# Reading a Binder Against a Lysinibacillus Hydrolase

## The target and its site

What is the target? It is a hydrolase from Lysinibacillus, and the sequence here may be only one domain of it.

Target sequence: MSVNRNPAARKKCSSCHSRVSNVSESNRCKGCACDQLRDLKVNSRVNIFLKSGREFNNVRFLSLNNEDCCAYFLDGSRTLVVNCKDIEAILLPV

Where does the binder sit? It covers a short helical stretch (L37, R38, D39), the loop after it (L40, K41, V42), and strand residues including N43, R45, R60, L62, S63, Y72, L74 and T79. That surface mixes greasy patches, positive charges and exposed backbone. The binder is a 65-residue miniprotein, and its starting design is our first template.

Starting design: PVYRRVRIPPDGSDGGVSDSDIIYLNAYIDDDGNLHLLAPDANGNPIEIRIPKSQYGDNVTFIDN

A model of the two together, with the target as the first chain:
Amino acid sequence: MSVNRNPAARKKCSSCHSRVSNVSESNRCKGCACDQLRDLKVNSRVNIFLKSGREFNNVRFLSLNNEDCCAYFLDGSRTLVVNCKDIEAILLPV
Amino acid sequence: PVYRRVRIPPDGSDGGVSDSDIIYLNAYIDDDGNLHLLAPDANGNPIEIRIPKSQYGDNVTFIDN
């Protein structure tokens, strides 16, 4: 006899807000830094601080790719690519 | 798509814009209004970066003759 954890009876997808069949959208890059980059204008100067302790100063924001959470910045003449979920803090110059 | 040179000055700058602070890259705008920018990776190969209208707004000028 199966118990309530039985998946066959878990029609519950439908009962627990089953979040449409397209729930794989959960990779929408949630996070404080990701949200802030989404509102940032291109070529904004920022300092970014990674959770690893690495920091990049006075880089220029280009874009955030919401599909893979890759944030792109111009650091001099080359592009810096970091996962926005790895960014601990973003500082705009005064 | 046809890529043209764009000029992107720093956001929020007011009058003191140095040419060295301006981004010059090849780009085009697609039918949905997204800006597609070609940025160099660490090896110099172009990376196509897509920027929605809300983030480039009036900050982008195509430099064309």
């Amino acid at each position: 006899m199966s118990v309530n954890r039985n998946p066959a009876a878990r029609k519950k997808c439908s009962s627990c807000h089953s979040r449409v069949s397209n729930v794989s959208e959960s990779n929408r890059c949630k996070g404080c830094a990701c949200d802030q980059l989404r509102d940032l204008k291109v070529n904004s100067r920022v300092n970014i601080f990674l959770k690893s302790g690495r920091e990049f100063n006075n880089v220029r924001f280009l874009s955030l790719n919401n599909e893979d959470c890759c944030a792109y910045f111009l650091d001099g003449s080359r592009t810096l690519v970091v996962n926005c979920k790895d960014i601990e803090a973003i500082l705009l110059p005064v | 798509p046809v890529y043209r040179r764009v000029r992107i000055p720093p956001d929020g700058s007011d009058g003191g814009v140095s040419d060295s602070d301006i981004i010059y890259l090849n780009a085009y705008i697609d039918d949905d209004g997204n800006l597609h920018l070609l940025a160099p990776d660490a090896n110099g190969n172009p990376i196509e970066i897509r920027i929605p209208k809300s983030q480039y707004g009036d900050n982008v000028t195509f430099i064309d003759n």

Every structure and every verdict on binding below is computed; nothing has been measured at the bench.

## Strands 2 and 5 and their neighboring loops

Our first step combines three swaps, P10N/I23N/Q55Y. What consequence would you predict for target engagement? The model expects much weaker engagement, so the template stays. In the template, I23 on strand 2 packs against target N43, R60 and L74, while the side chain of Q55, in a loop, hydrogen-bonds to the backbone of L37, R38 and L40. P10 only comes near N43. The variant has no reliable predicted placement, so its new contacts can't be read. Putting polar asparagine where I23 met L74 may hurt, but three swaps came together and none can be singled out.

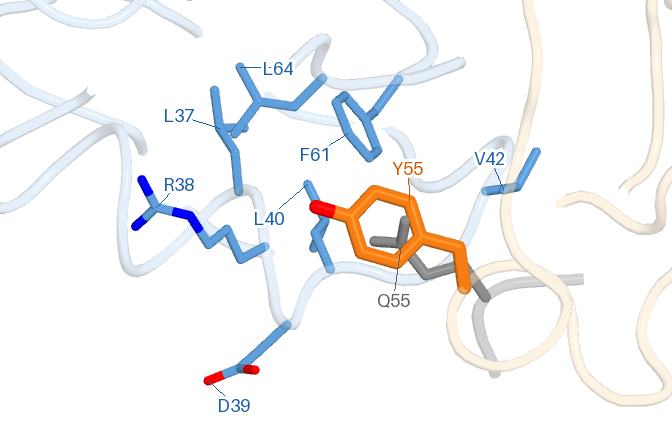
Close-up of Q55Y near target residues R38, L40 and V42, with the old side chain in gray, the new one in orange and the target in blue. These views use one predicted model apiece and draw its polar contacts as dashes; the discussion ignores those that don't recur across predictions.

Now try D11L/I47K/I49F. Would you regret ordering it? Not really: predicted binding is about the same, and the template is kept. L11 still rests on target K41, as D11 did. On strand 5, K47 gains packing on Y72, and F49 keeps S63 and Y72 but gives up L62. Elsewhere, I23 loses R60 and the backbone of R50 loses its hydrogen bond to S63. Perhaps the gains and losses offset each other; F49 at least remains a nonpolar partner for Y72.

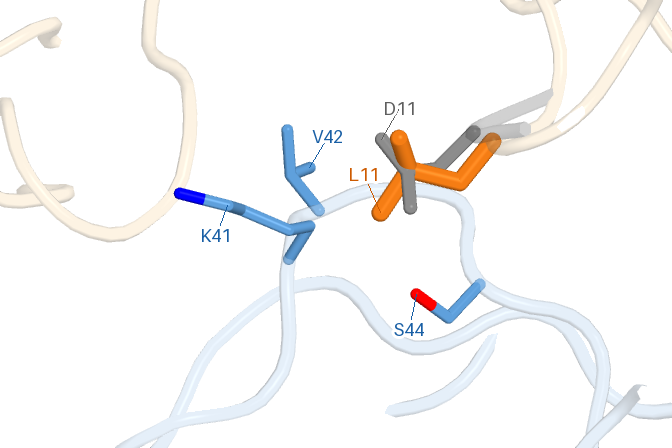
Close-up of D11L, with target residues K41, V42 and S44.

Is D21E/I23G/I49R worse at binding than the template? Yes, far worse by prediction, and it is dropped. D21, in the loop before strand 2, forms a salt bridge with target R45, and its backbone bonds to N43 and R60. I23 and I49 supply greasy packing. Again the variant yields no trustworthy pose. Glycine has no side chain to pack with and arginine brings charge to a largely nonpolar spot, a plausible but unseparated pair of problems.

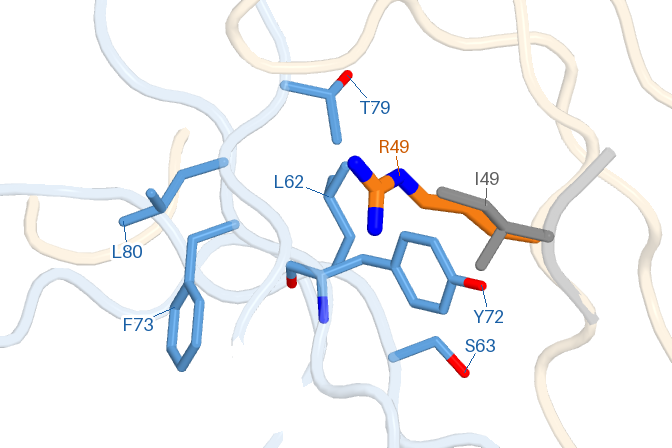
Close-up of I49R, laid onto the earlier design's pose, with target residues L62, S63 and Y72.

## The loop at positions 54 and 55

Will Q55N alone let the binder engage the target more strongly? No, about as strongly, the model says, so Q55 remains in the template. N55 still reaches the backbone of target R38 and L40 with its side chain, and keeps the backbone-to-backbone bond with V42. Only the L37 contact goes. The likely reason is that asparagine carries the same amide group, one carbon shorter.

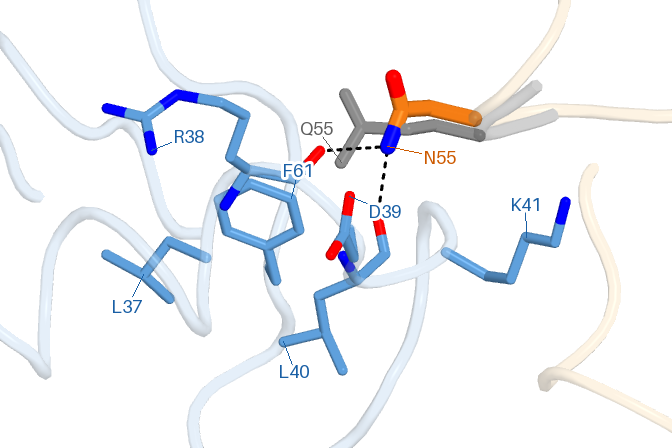
Close-up of Q55N, with target residues L37, R38 and L40.

What happens to target engagement with S54E/Q55L? It is predicted to weaken, and the template is unchanged. The backbone of S54 had bonded to target K41; E54 makes no lasting contact. L55 packs on D39 but loses every hydrogen bond Q55 made. Leucine's side chain cannot hydrogen-bond, which probably contributes, though the swap at 54 shares the blame.

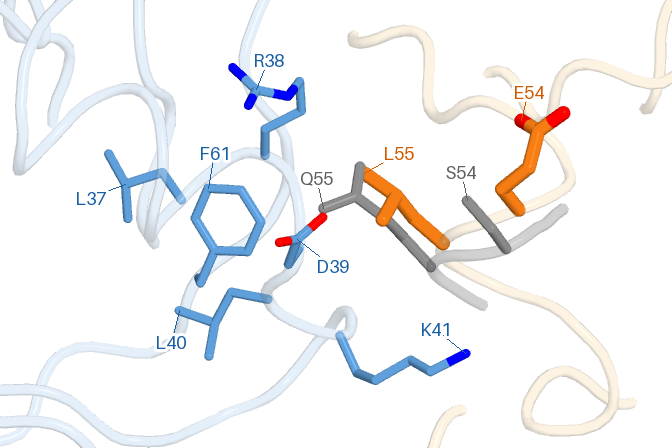
Close-up of Q55L and S54E, with target residues R38, D39 and K41.

## Positions 9, 51 and 21

Is P9H/I51H an order to regret, binding-wise? Probably; predicted binding gets much worse, and neither swap is kept. P9, in the loop after strand 1, bonds through its backbone to target N43, and I51 on strand 5 packs on V42. No dependable pose emerges for the double variant. Histidine is more polar than isoleucine, a poor match for V42 in principle, but this pair cannot tell us which position matters.

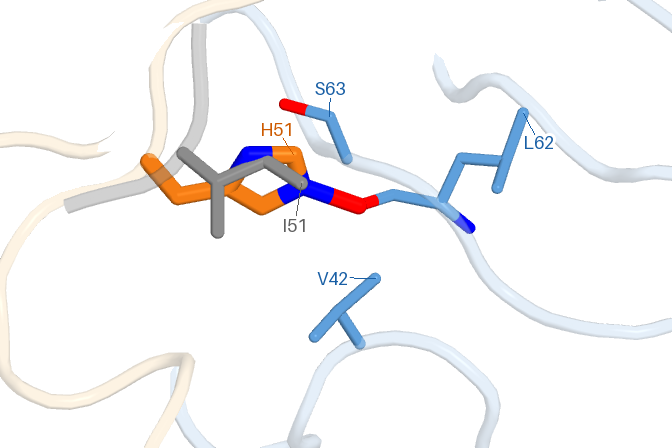
Close-up of I51H, with target residues V42, L62 and S63.

Is the D21Q variant worse than the template? Yes, far worse in the model's view, so D21 stays. This swap stands alone. Q21 keeps a backbone bond to target R60 but loses the one to N43, along with the salt bridge to R45, since glutamine is uncharged. I51 picks up packing on L62, evidently without compensating. The inference is that losing the holds on N43 and R45 together is costly.

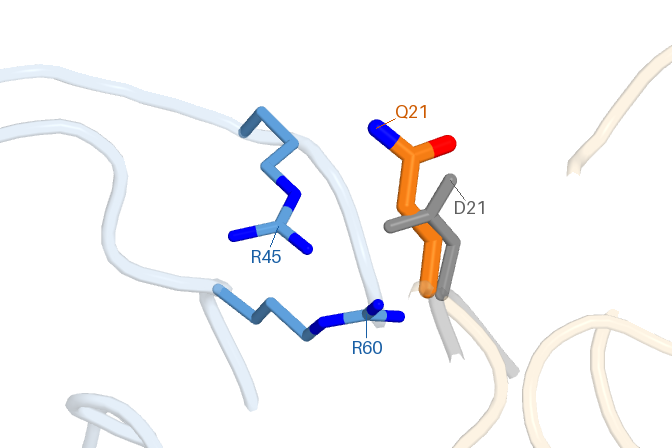
Close-up of D21Q, with target residues R45 and R60.

Will P9T/S54K engage the target more strongly? Yes, more strongly, by prediction, and both swaps enter the template. Yet the swapped residues themselves lose contacts: T9 merely sits near target V42 and N43, and K54 has no stable partner. The backbone of D21 also lets go of R60. The additions lie elsewhere, with I8 packing on N43, I51 on L62, and Q55 on R38. That wider packing may explain the gain, but neither swap can claim it alone.

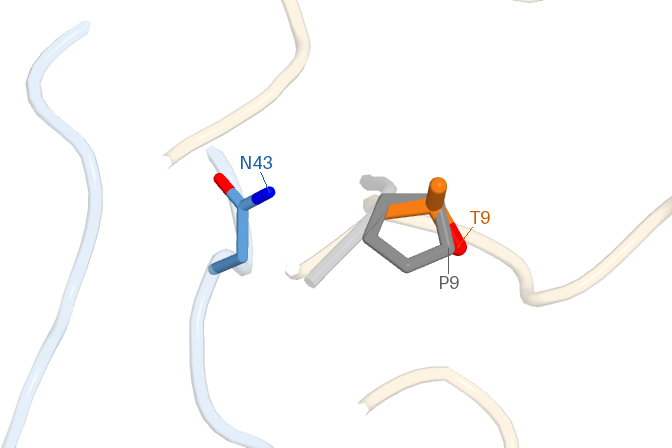
Close-up of P9T, with target residue N43.

## Strand 5 at position 51

On this new template, what does I51H do by itself to target engagement? It probably weakens it greatly, so I51 is retained. H51 still packs on target V42, adds S63, and uses its side chain to bond to the backbone of L62. D11 and P40 gain hydrogen bonds too, to S44 and T79. More contacts, then, but a worse prediction. A likely reason is that polar histidine suits greasy V42 poorly.

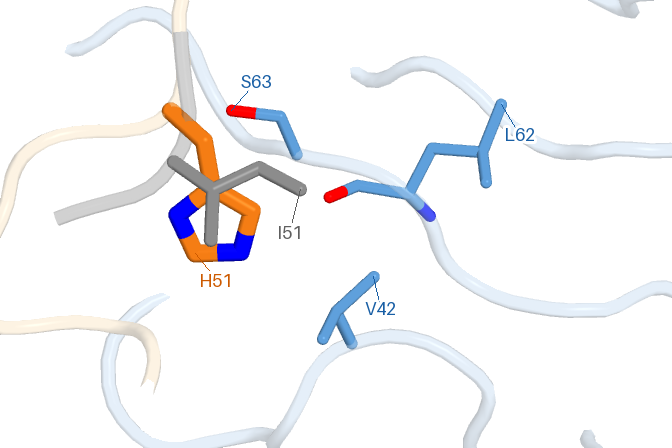
Close-up of I51H on the updated template, with target residues V42, L62 and S63.

Would I51V be a regrettable order? No, the model expects better binding, and V51 joins the template. Valine keeps the packing on target V42 and gives up L62. It is still nonpolar, which fits V42, but the contacts don't show why it should beat isoleucine.

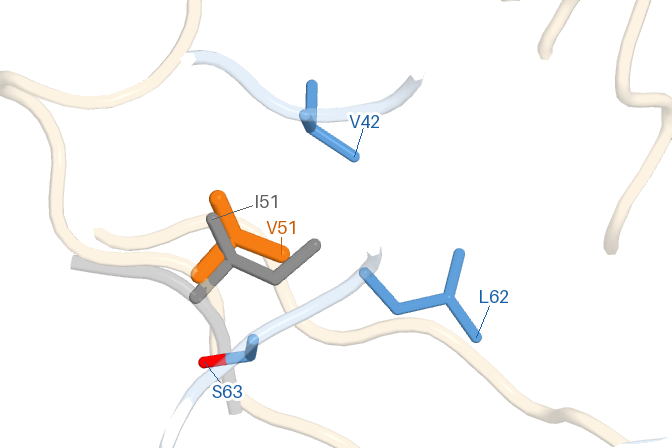
Close-up of I51V, with target residues V42, L62 and S63.

## Positions 10 and 55, then strand 4

Is P10Y/Q55I worse than the template? Yes, by a wide margin in the prediction, and it goes no further. On paper it looks rich: Y10 packs on target N43, S44 and P93, I55 packs on D39, L40, K41 and V42, and K54 forms a salt bridge with D39. Y56 also reaches V42. But the side-chain bonds from Q55 to the backbone of L37, R38 and L40 vanish, as does N59's to V42. Isoleucine's side chain cannot make such bonds, a probable part of the cost; Y10's share is unknown.

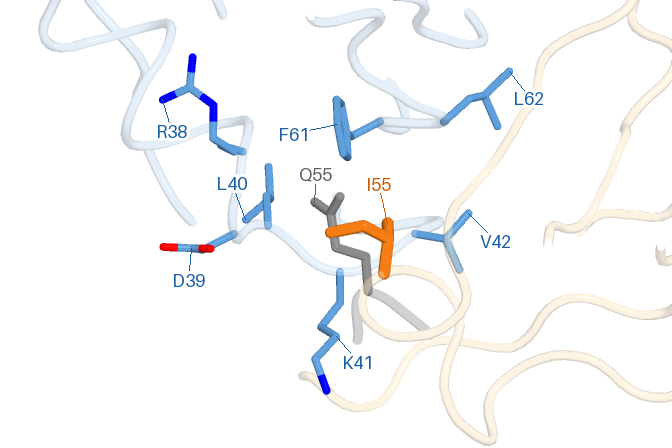
Close-up of Q55I, with target residues D39, L40, K41 and V42.

Will D21P/I23T/P40E bind more strongly? No, less strongly, the model predicts, and the template holds. P21 loses the salt bridge to target R45 and the backbone bonds to N43 and R60. T23 drops its packing, and E40 loses the backbone bond to T79. I22 steps in on N43, R60 and L74, while I8, Q55 and N59 each lose a contact. The missing charge opposite R45 may matter, but the three swaps can't be untangled.

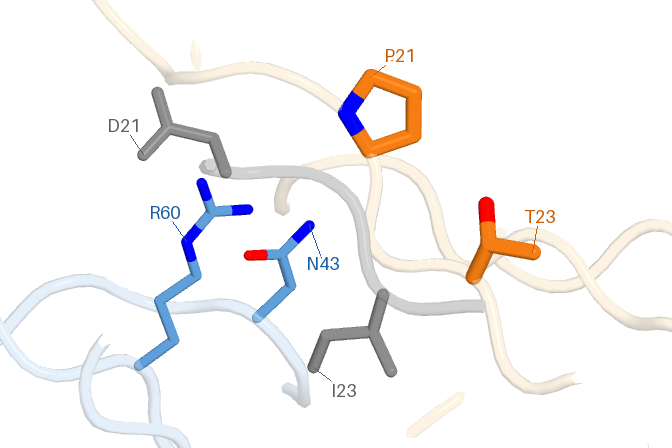
Close-up of D21P and I23T, with the old binder laid onto the new pose and target residues N43 and R60.

What about target engagement with P10E/S20E/A39W? Probably much weaker, so nothing is carried forward. E10 only hovers near target N43 and R45, and E20 keeps the backbone bond S20 made to R60. On strand 4, A39 had just approached L62 and T79; W39 packs on both and on L74, and hydrogen-bonds to T79. Meanwhile P40 loses its own backbone bond to T79. Tryptophan's bulk may disturb this edge, though that is only a guess with three swaps in play.

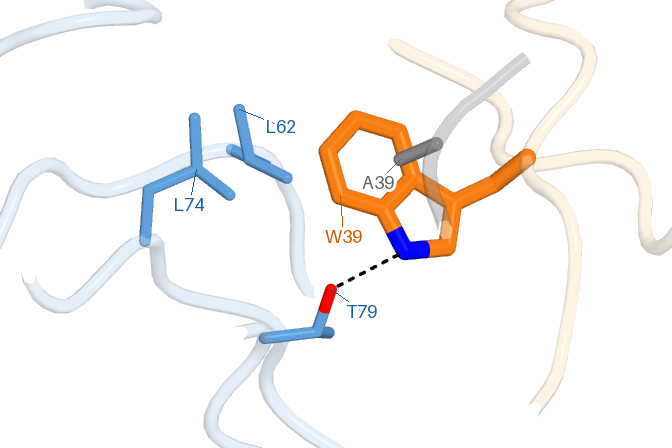
Close-up of A39W, with target residues L62, L74 and T79.

## The loop leading into strand 2

Is S20D alone something to regret? Not really; predicted binding is about unchanged, and S20 stays for now. The backbone at position 20 keeps its bond to target R60 and adds one to R45. The new acid forms no salt bridge in this pose, which may be why its charge buys little.

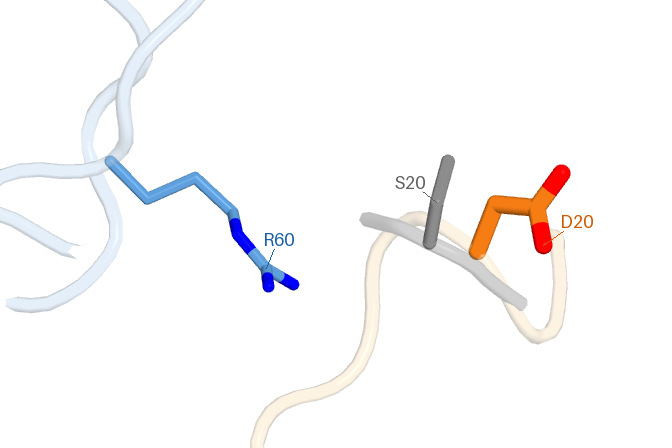
Close-up of S20D, with target residue R60.

Is D21V/I22F worse than the template? No, the model calls it roughly equivalent, and it isn't adopted. V21 loses the salt bridge to target R45, yet its backbone still bonds to N43 and its side chain packs on R60. F22 stays near N43 without settling there. Compare D21Q, on an earlier template, which lost N43 as well as R45: keeping one of those holds may soften the loss of charge.

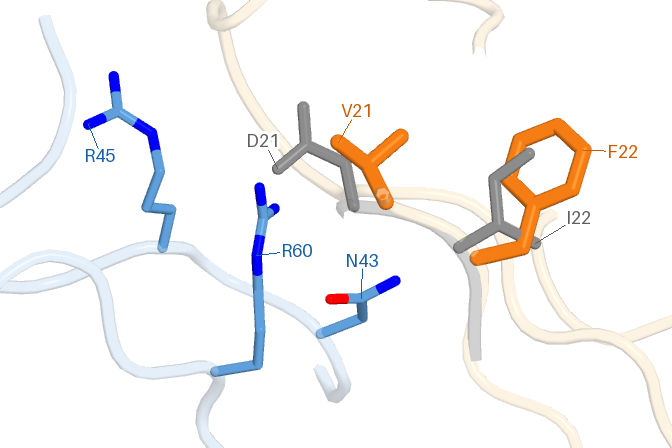
Close-up of D21V and I22F, with target residues N43, R45 and R60.

Will I23W/Q55I strengthen engagement? No, it should be far weaker, by prediction, and the template survives intact. I23's packing on target N43, R60 and L74 and Q55's bonds to the helix and loop backbone are both put at risk, and no credible pose shows what replaces them. Tryptophan is much larger than isoleucine and may not fit, but Q55I could equally be responsible.

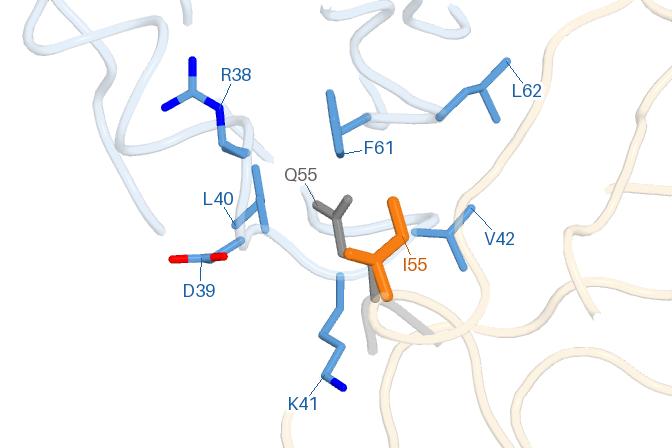
Close-up of Q55I, from the variant that also carries I23W, with target residues D39, L40, K41 and V42.

What does G16P/S20D/L25D do to target engagement? It probably strengthens it, and all three swaps enter the template. D20 now forms a salt bridge with target R45, and its backbone bonds to N43 and R60. I22 takes up packing on N43, R60 and L74, as I8 and I23 let go of N43 and D21's backbone does too. Opposite charges at D20 and R45 plausibly help. Still, S20D alone changed little, so the gain depends on its companions, and neither P16 nor D25 has a steady target contact to explain how.

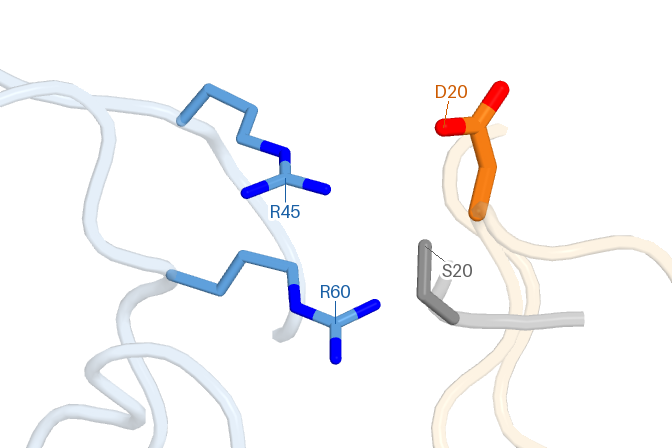
Close-up of S20D, with the old binder laid onto the new pose and target residues R45 and R60.

Would D19S be a mistake to order? Not really; binding is predicted to hold about level, and D19 is kept. D19 only skirts target R60, and S19 only skirts R45 and R60. With no firm contact before or after, there was probably little to lose.

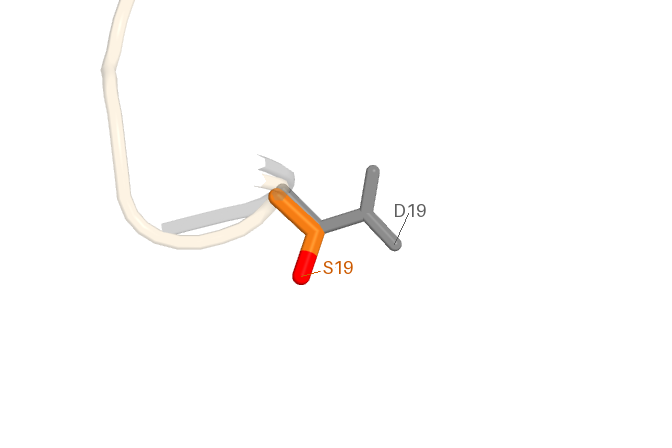
Close-up of D19S, where no target residue is close enough to be drawn.

## The loop after strand 1

Is T9L worse than the template? Yes, the model ranks it worse, so T9 remains. Both residues merely lie near target V42 and N43, so the contacts don't explain the drop. Leucine is greasier and bulkier than threonine, which may suit this spot less well.

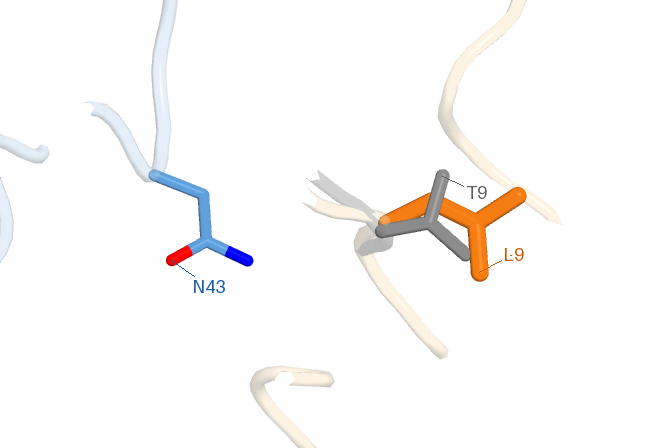
Close-up of T9L, with target residue N43.

So which design comes out on top? It is the template carrying P9T, G16P, S20D, L25D, I51V and S54K, predicted to bind far better than the start.

Final design: PVYRRVRITPDGSDGPVSDDDIIYDNAYIDDDGNLHLLAPDANGNPIEIRVPKKQYGDNVTFIDN

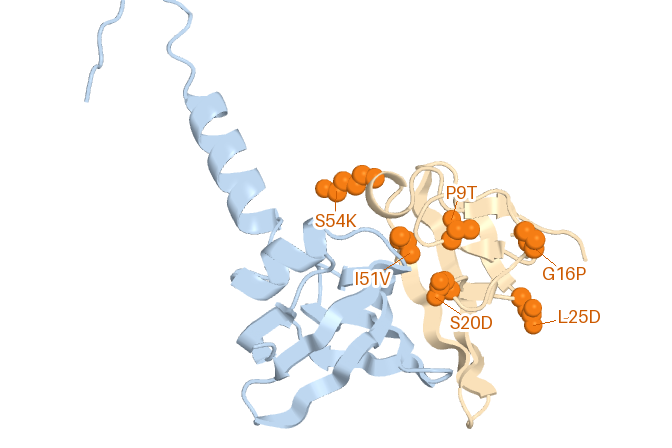
The whole final complex, with the target in pale blue, the binder in pale orange and the side chains that differ from the start as orange spheres.

## What this target wants from a binder

What do the predictions favor? At position 55, a side-chain amide that reaches the backbone of target L37, R38 and L40. Glutamine and asparagine score alike, while tyrosine, leucine and isoleucine appear only in losing combinations.

At position 51, they favor a small nonpolar residue against V42: valine over isoleucine, with histidine a clear thing to avoid. Nearby, I47 and I49 give the final design nonpolar packing on Y72, and I49 also covers L62. Phenylalanine at 49 was tolerated in company; arginine there came with a collapse.

Before strand 2, an acid facing R45 looks useful, together with backbone bonds to N43 and R60. D20 fills that role in the final design. D21Q was costly alone, yet D21V with I22F was not, so the charge at 21 is not strictly required.

Strand 2 should offer greasy packing to N43, R60 and L74, which I22 provides in the final model. Asparagine, glycine, threonine and tryptophan at 23 all sat in losing sets, though never alone.

At position 9, threonine is favored over leucine. Changes at position 10 and A39W belonged only to losing sets, so caution is sensible there, not certainty. And contact counting is a poor guide: several variants touched more of the target and were still predicted to bind it less well.